An acidic protein surface poses a problem of balance: its carboxylates invite salt bridges, yet covering them costs hydration, and the neutral groups between them need partners too. The target here, a DUF1292 domain-containing protein, presented such a surface across its strands and adjoining loops. All structures and binding outcomes below were predictions from modelled interfaces, not measurements.

Target sequence: MATVMNITEINIITVDKSDDVWLIEGEITFEEELLTTFQANYNSITGEFEELDIETDPKDYDEDDLKEMILKAVENYE

Starting nanobody: QVQLQESGGGLVQAGGSLRLSCTTSGFLQKLDYISWFRQAPGEEREFVGAIRVGDGTTDYADSVEGRFTISRDNAKNTFYLQMNSLKTEDTAVYYCARAFARRGRRVRLSQVRVWGQGTQVTVSS

Predicted starting complex, target first:
Amino acid sequence: MATVMNITEINIITVDKSDDVWLIEGEITFEEELLTTFQANYNSITGEFEELDIETDPKDYDEDDLKEMILKAVENYE
Amino acid sequence: QVQLQESGGGLVQAGGSLRLSCTTSGFLQKLDYISWFRQAPGEEREFVGAIRVGDGTTDYADSVEGRFTISRDNAKNTFYLQMNSLKTEDTAVYYCARAFARRGRRVRLSQVRVWGQGTQVTVSS
């Protein structure tokens, strides 16, 4: 049975909203305490991530869940 | 947190060449840019050029296009600014910078996250 790795926490380090594309930096904690950093370019007009880079990317997680969790974390950051 | 150290500045005659180095310590992500800015006395810091860490894509200010080249060493911890055909107008303090910016857009001053301390380049006529 293939399993999807759980995302347990998103921690936002910086958000730059001075432009329609938000520049987001932070950390992702995956299950089993795998902690890694990410950078993302989020287009606030289209509602889509233009780029998302994860330093130590385990690959087997739900990308849509990750994006939703990042945006919720950004909403709560400020 | 990445730290940046510039070196290689000095005095050079117009028409000459000089290579600046930016040594990085710490981790750079693929979406990071390493950018060069310069500042002449009484002026604001001006974009010179940038290289994207993840794919090596470069962008140059019009005033230096064709004369300056940004590259990265094989060890991936040092970036270079090769300056050829130098003009007196190139005289400035040159800063290496880490920036996080949208792909396909020029790095803006407000997007710099980390600055180096700067190195003086003086071009005499």
């Amino acid at each position: 049975m293939a399993t999807v790795m759980n995302i347990t926490e998103i921690n936002i380090i910086t958000v730059d909203k001075s432009d329609d594309v938000w520049l987001i930096e932070g950390e992702i904690t995956f299950e089993e305490e795998l902690l890694t950093t990410f950078q993302a370019n989020y287009n606030s007009i289209t509602g889509e991530f233009e780029e998302l880079d994860i330093e130590t990317d385990p690959k087997d997680y739900d990308e849509d869940d990750l994006k939703e969790m990042i945006l919720k974390a950004v909403e709560n950051y400020e | 947190q990445v730290q940046l150290q510039e070196s290689g500045g000095g005095l050079v005659q117009a028409g000459g060449s000089l290579r600046l180095s930016c040594t990085t310590s710490g981790f750079l992500q693929k979406l990071d840019y390493i950018s060069w800015f310069r500042q002449a006395p009484g002026e604001e810091r001006e974009f010179v050029g940038a290289i994207r860490v993840g794919d090596g894509t470069t962008d140059y200010a019009d005033s230096v296009e064709g004369r300056f080249t940004i590259s990265r060493d094989n060890a991936k911890n040092t970036f270079y600014l090769q300056m050829n055909s130098l003009k007196t107008e190139d005289t400035a303090v040159y800063y290496c910078a880490r920036a996080f910016a949208r792909r396909g857009r020029r790095v803006r001053l407000s997007q710099v996250r980390v600055w180096g301390q700067g190195t003086q380049v003086t071009v005499s006529s």

Numbering ran sequentially along each chain, without an antibody scheme. The starting nanobody was the first working design, and each candidate was made from, and compared with, the working design of the moment. All replacements were in the binder; target residues are identified as such.

The first candidate, R98K in CDR3, left computed binding about unchanged. Arginine had formed a salt bridge with target E25, whereas lysine found no lasting partner, and the L31 backbone lost its hydrogen bond to target Q39. The bridge seemed dispensable, perhaps because R113 also paired with that glutamate. R98 was retained.

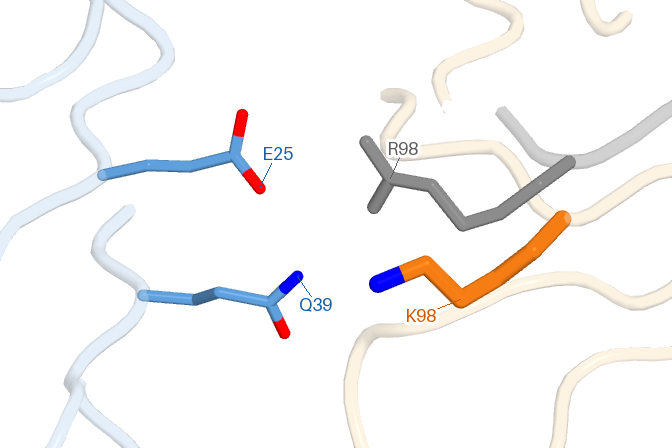
R98K beside target E25 and Q39, with the old side chain gray, the new one orange and target residues blue. These views use one predicted model apiece and draw its polar contacts as dashes; a bond that most other predictions lack is treated as absent in the text.

L31R in CDR1 was predicted to destabilize the complex severely. Leucine had rested against target Q39, E51 and D53; the variant could not be placed reliably. Despite the nearby acids, a long, charged side chain apparently fitted poorly.

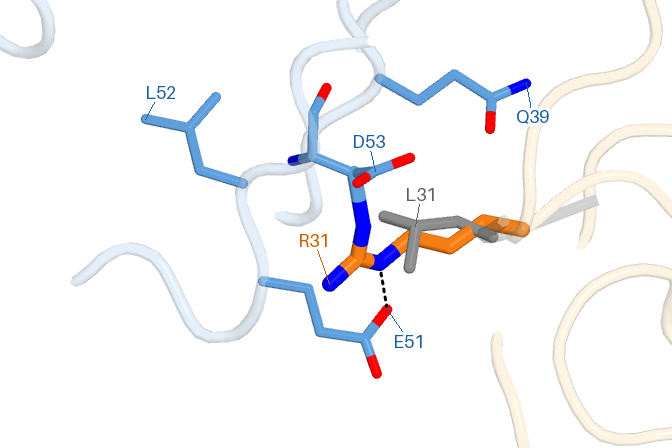
L31R near target Q39, E51 and D53.

With K30S and L31N in CDR1, predicted affinity fell. Lysine and leucine had both lain against target D53, and the shorter, polar pair gave no dependable pose. Lost packing was plausible, but neither replacement could be blamed individually.

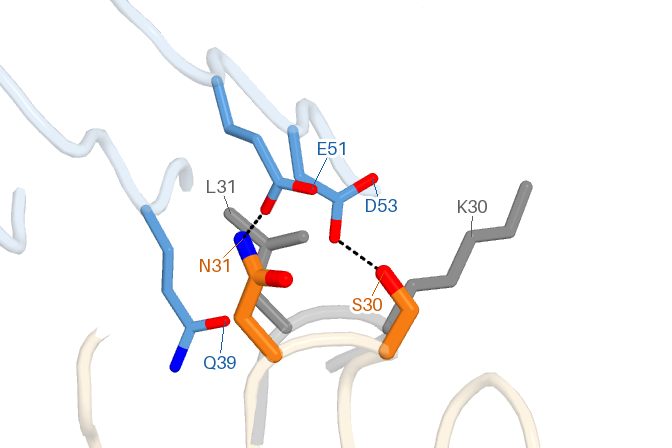
K30S and L31N beside target Q39, E51 and D53.

Combining F27N, K30Y and D32Q in CDR1 with R103L in CDR3 weakened the modelled interaction. N27 only grazed target E55, where phenylalanine had packed, Q32 lacked aspartate's hydrogen bond to target Q39, and L103 surrendered the salt bridge to target E51. New backbone hydrogen bonds, from Y30 to target D53 and L103 to target N41, apparently did not compensate.

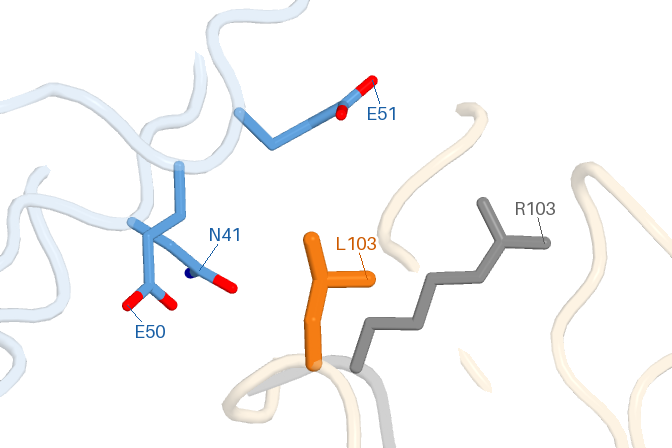
R103L near target N41, E50 and E51.

R102F in CDR3 was expected to reduce affinity. Arginine had both leaned on target V21 and paired with target E50. Phenylalanine could offer packing but no charge, although the uncertain pose left this explanation tentative.

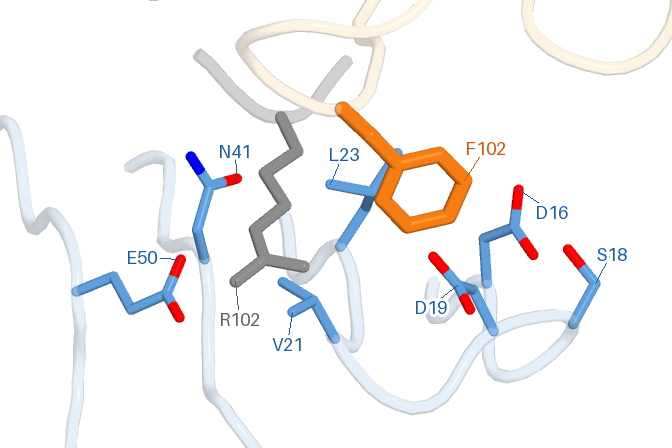
R102F with target residues including D16, V21 and E50.

Computed binding went down with L31T in CDR1 and Q111V in CDR3, and no reliable arrangement emerged. Q111 had only brushed target D16 and L23, so exchanging the well-packed leucine for a short, branched threonine was the likelier cause, though not an isolated one.

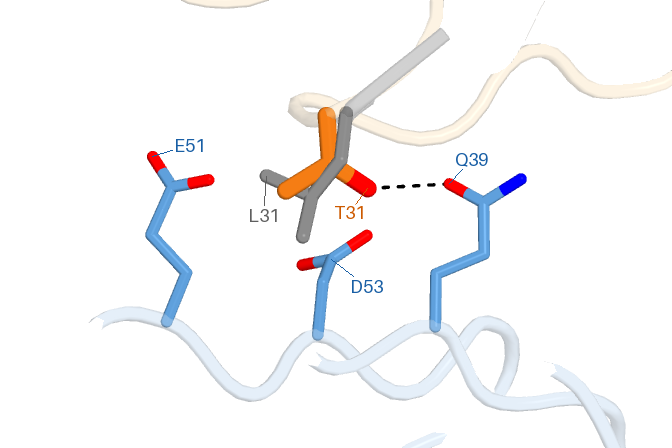
L31T beside target Q39, E51 and D53.

Q29F in CDR1 was predicted to stabilize the complex and entered the working design. Glutamine had touched target T37 and Q39, hydrogen bonding to the former. Phenylalanine gave up that bond but spread across target T37, F38, Q39, D53, I54 and E55. A broad ring probably suited this patch, where even polar residues offered carbon surface.

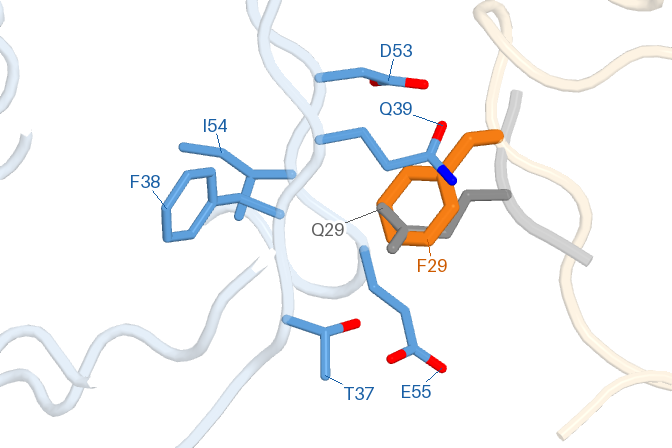
Q29F among target T37, F38, Q39, D53, I54 and E55.

R106P in CDR3 made little difference to predicted affinity and was not adopted. Neither residue held a persistent target contact, and the loop apparently tolerated proline's restricted backbone.

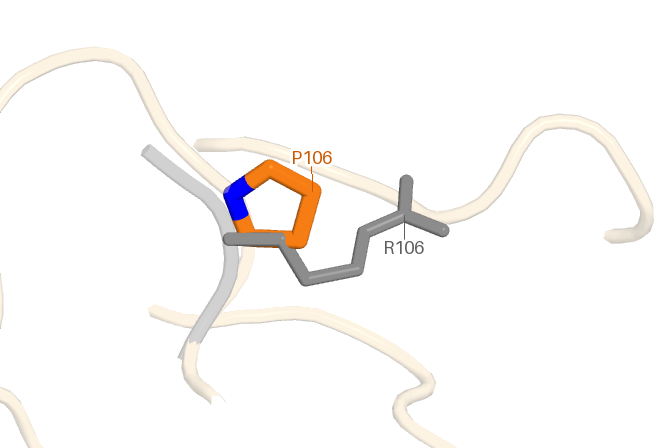
R106P, with no target residue close enough to be drawn.

The modelled interaction got weaker with F29L. Leucine still reached target Q39, D53, I54 and E55, but lost target T37 and F38. This suggested that the ring's reach mattered beyond simple hydrophobicity, and F29 stayed.

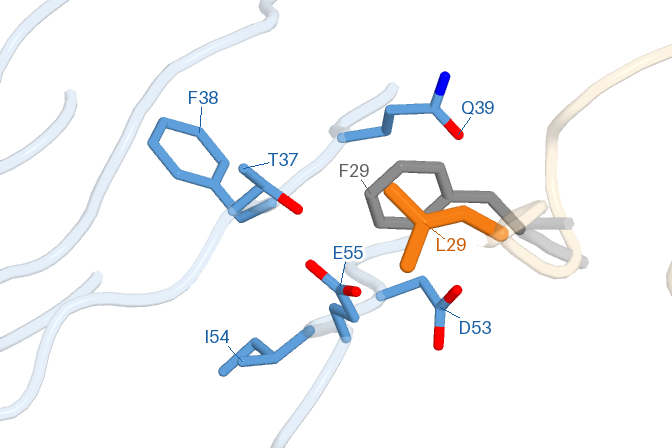
F29L among target T37, F38, Q39, D53, I54 and E55.

A candidate carrying F27M and L31H in CDR1 with F100L and R113K in CDR3 sent computed binding sharply down. F100 had covered target L23, I24, E25 and Q39, and the other replaced residues had all made contacts too. Without a trustworthy pose, the loss could not be apportioned.

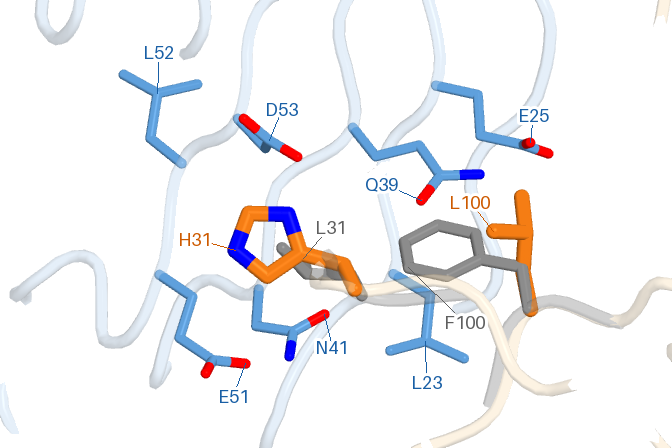
L31H and F100L laid onto the earlier design's pose, near target L23, E25, Q39 and E51.

Predicted affinity fell steeply with F27N and F100T. Small polar groups displaced the rings that had met target E55 and the strand around target L23. The binding geometry became uncertain, plausibly because both loops lost packing surface at once.

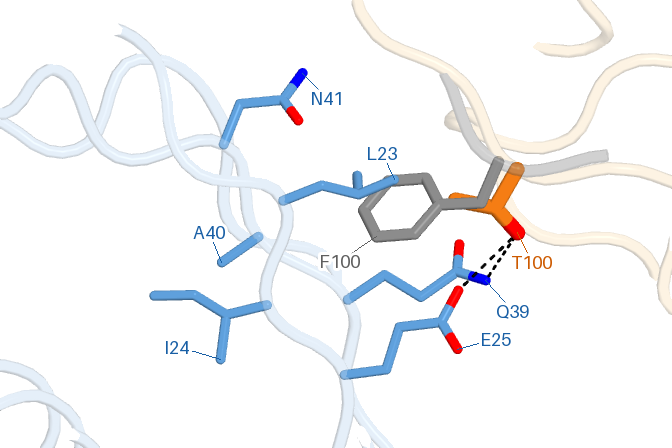
F100T near target L23, I24, E25 and Q39.

Together, L31R, D32S, F100W and A101G were expected to reduce affinity greatly, and no convincing pose resulted. They enlarged side chains that had packed against target Q39, altered its hydrogen-bond partner and may have loosened CDR3. L31R had already fared badly alone, so the others could not be judged.

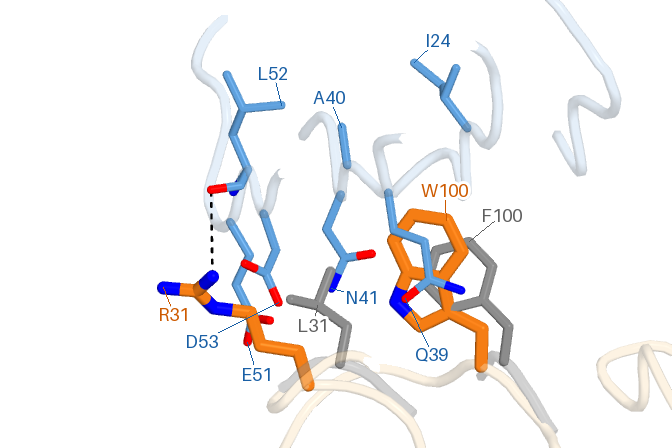
F100W and L31R near target I24, Q39, E51 and D53.

L31R alone, now alongside F29, was again predicted to destabilize the complex markedly. Leucine's packing against target Q39, A40, E51 and D53 gave way to an unresolved interface. The ring at position 29 evidently did not make arginine acceptable.

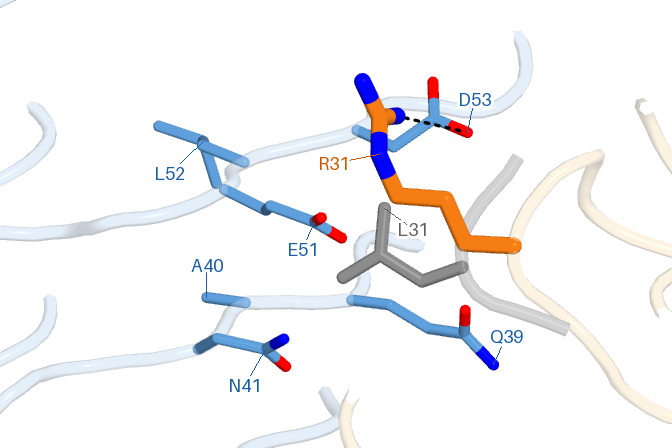
L31R beside target Q39, A40, E51 and D53.

K30E, L31N and D32S in CDR1, with G54S in CDR2, strengthened the modelled interaction, and all were carried forward. N31 hydrogen bonded to target N41 and the backbone of target Q39. S32 preserved a bond to target Q39, E30 kept the backbone bond to target D53, and S54 merely skimmed target E51. A compact amide plausibly matched this polar spot, but L31N had fared worse with K30S in the starting nanobody, so its value seemed to depend on its neighbours.

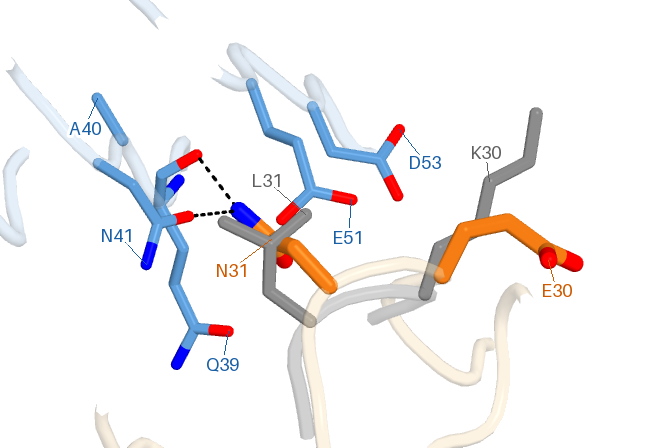
L31N and K30E near target Q39, N41, E51 and D53.

F100R lowered computed binding. Arginine gained a salt bridge to target E25 and hydrogen bonds to target N41 and the backbones of target I24 and A40. However, N31 lost its bond to target N41, and E30 its bond to target D53. Those losses and the cost of dehydrating a charge may have outweighed the gains.

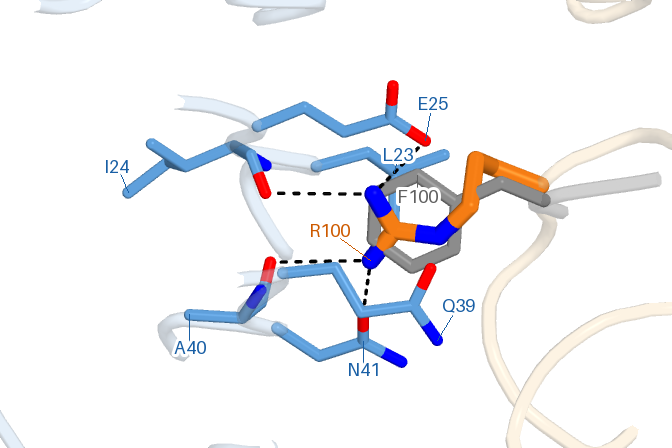
F100R among target I24, E25, A40 and N41.

Predicted affinity rose with R106P and Q111D in CDR3, and both joined the working design. Neither new residue contacted the target steadily. Elsewhere, F27 gained packing against target I54 and N31 another hydrogen bond to target Q39, while F100 lost target A40 and N41. The contacts offered no direct explanation; proline's earlier neutrality hinted at an indirect effect of aspartate or of the pair.

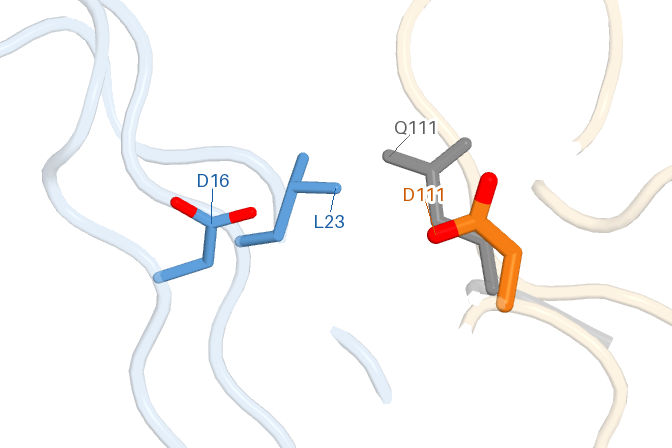
Q111D with target D16 and L23.

The modelled interaction became much weaker with L28I and E30R in CDR1, T57S in CDR2 and L109E in CDR3. Only R30 touched the target, keeping the backbone bond to target D53 and adding packing there. N31 lost its bond to the backbone of target Q39, and F27 lost target I54. CDR1 may have shifted, but these changes hardly explained so large a drop.

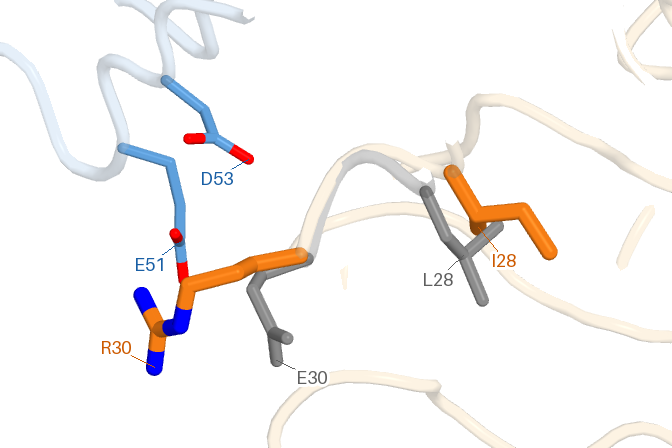
E30R and L28I with target E51 and D53.

The best design overall carried Q29F, K30E, L31N, D32S, G54S, R106P and Q111D. Its interface was modelled with confidence, and its predicted binding was far stronger than the starting nanobody's.

Final sequence: QVQLQESGGGLVQAGGSLRLSCTTSGFLFENSYISWFRQAPGEEREFVGAIRVSDGTTDYADSVEGRFTISRDNAKNTFYLQMNSLKTEDTAVYYCARAFARRGRPVRLSDVRVWGQGTQVTVSS

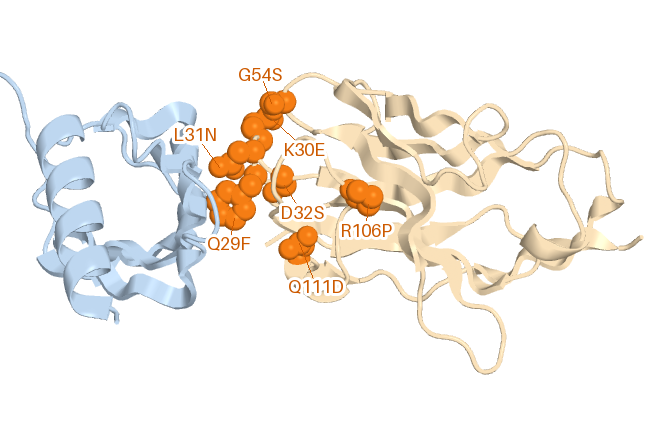
The whole final complex, with the target pale blue, the binder pale orange and side chains differing from the start as orange spheres.

The predictions favored aromatic packing around a hydrogen-bonded centre. Binder F29 covered the patch around target F38 and I54 better than glutamine or leucine, F100 lay across target L23, E25 and Q39, and F27 met target I54 and E55. Compact polar N31 and S32, adopted together with E30 and S54, joined R98 in bonding to target Q39. Around this centre, binder arginines met the acids: R52 and R103 at target E51, R102 at target D16, and R113 at target E25.

The predictions disfavored arginine at binder positions 31 and 100, phenylalanine at 102, and combinations that removed the rings at 27 or 100. Even on this acidic surface, they rewarded fitting shape and hydrogen bonds over simply adding positive charge.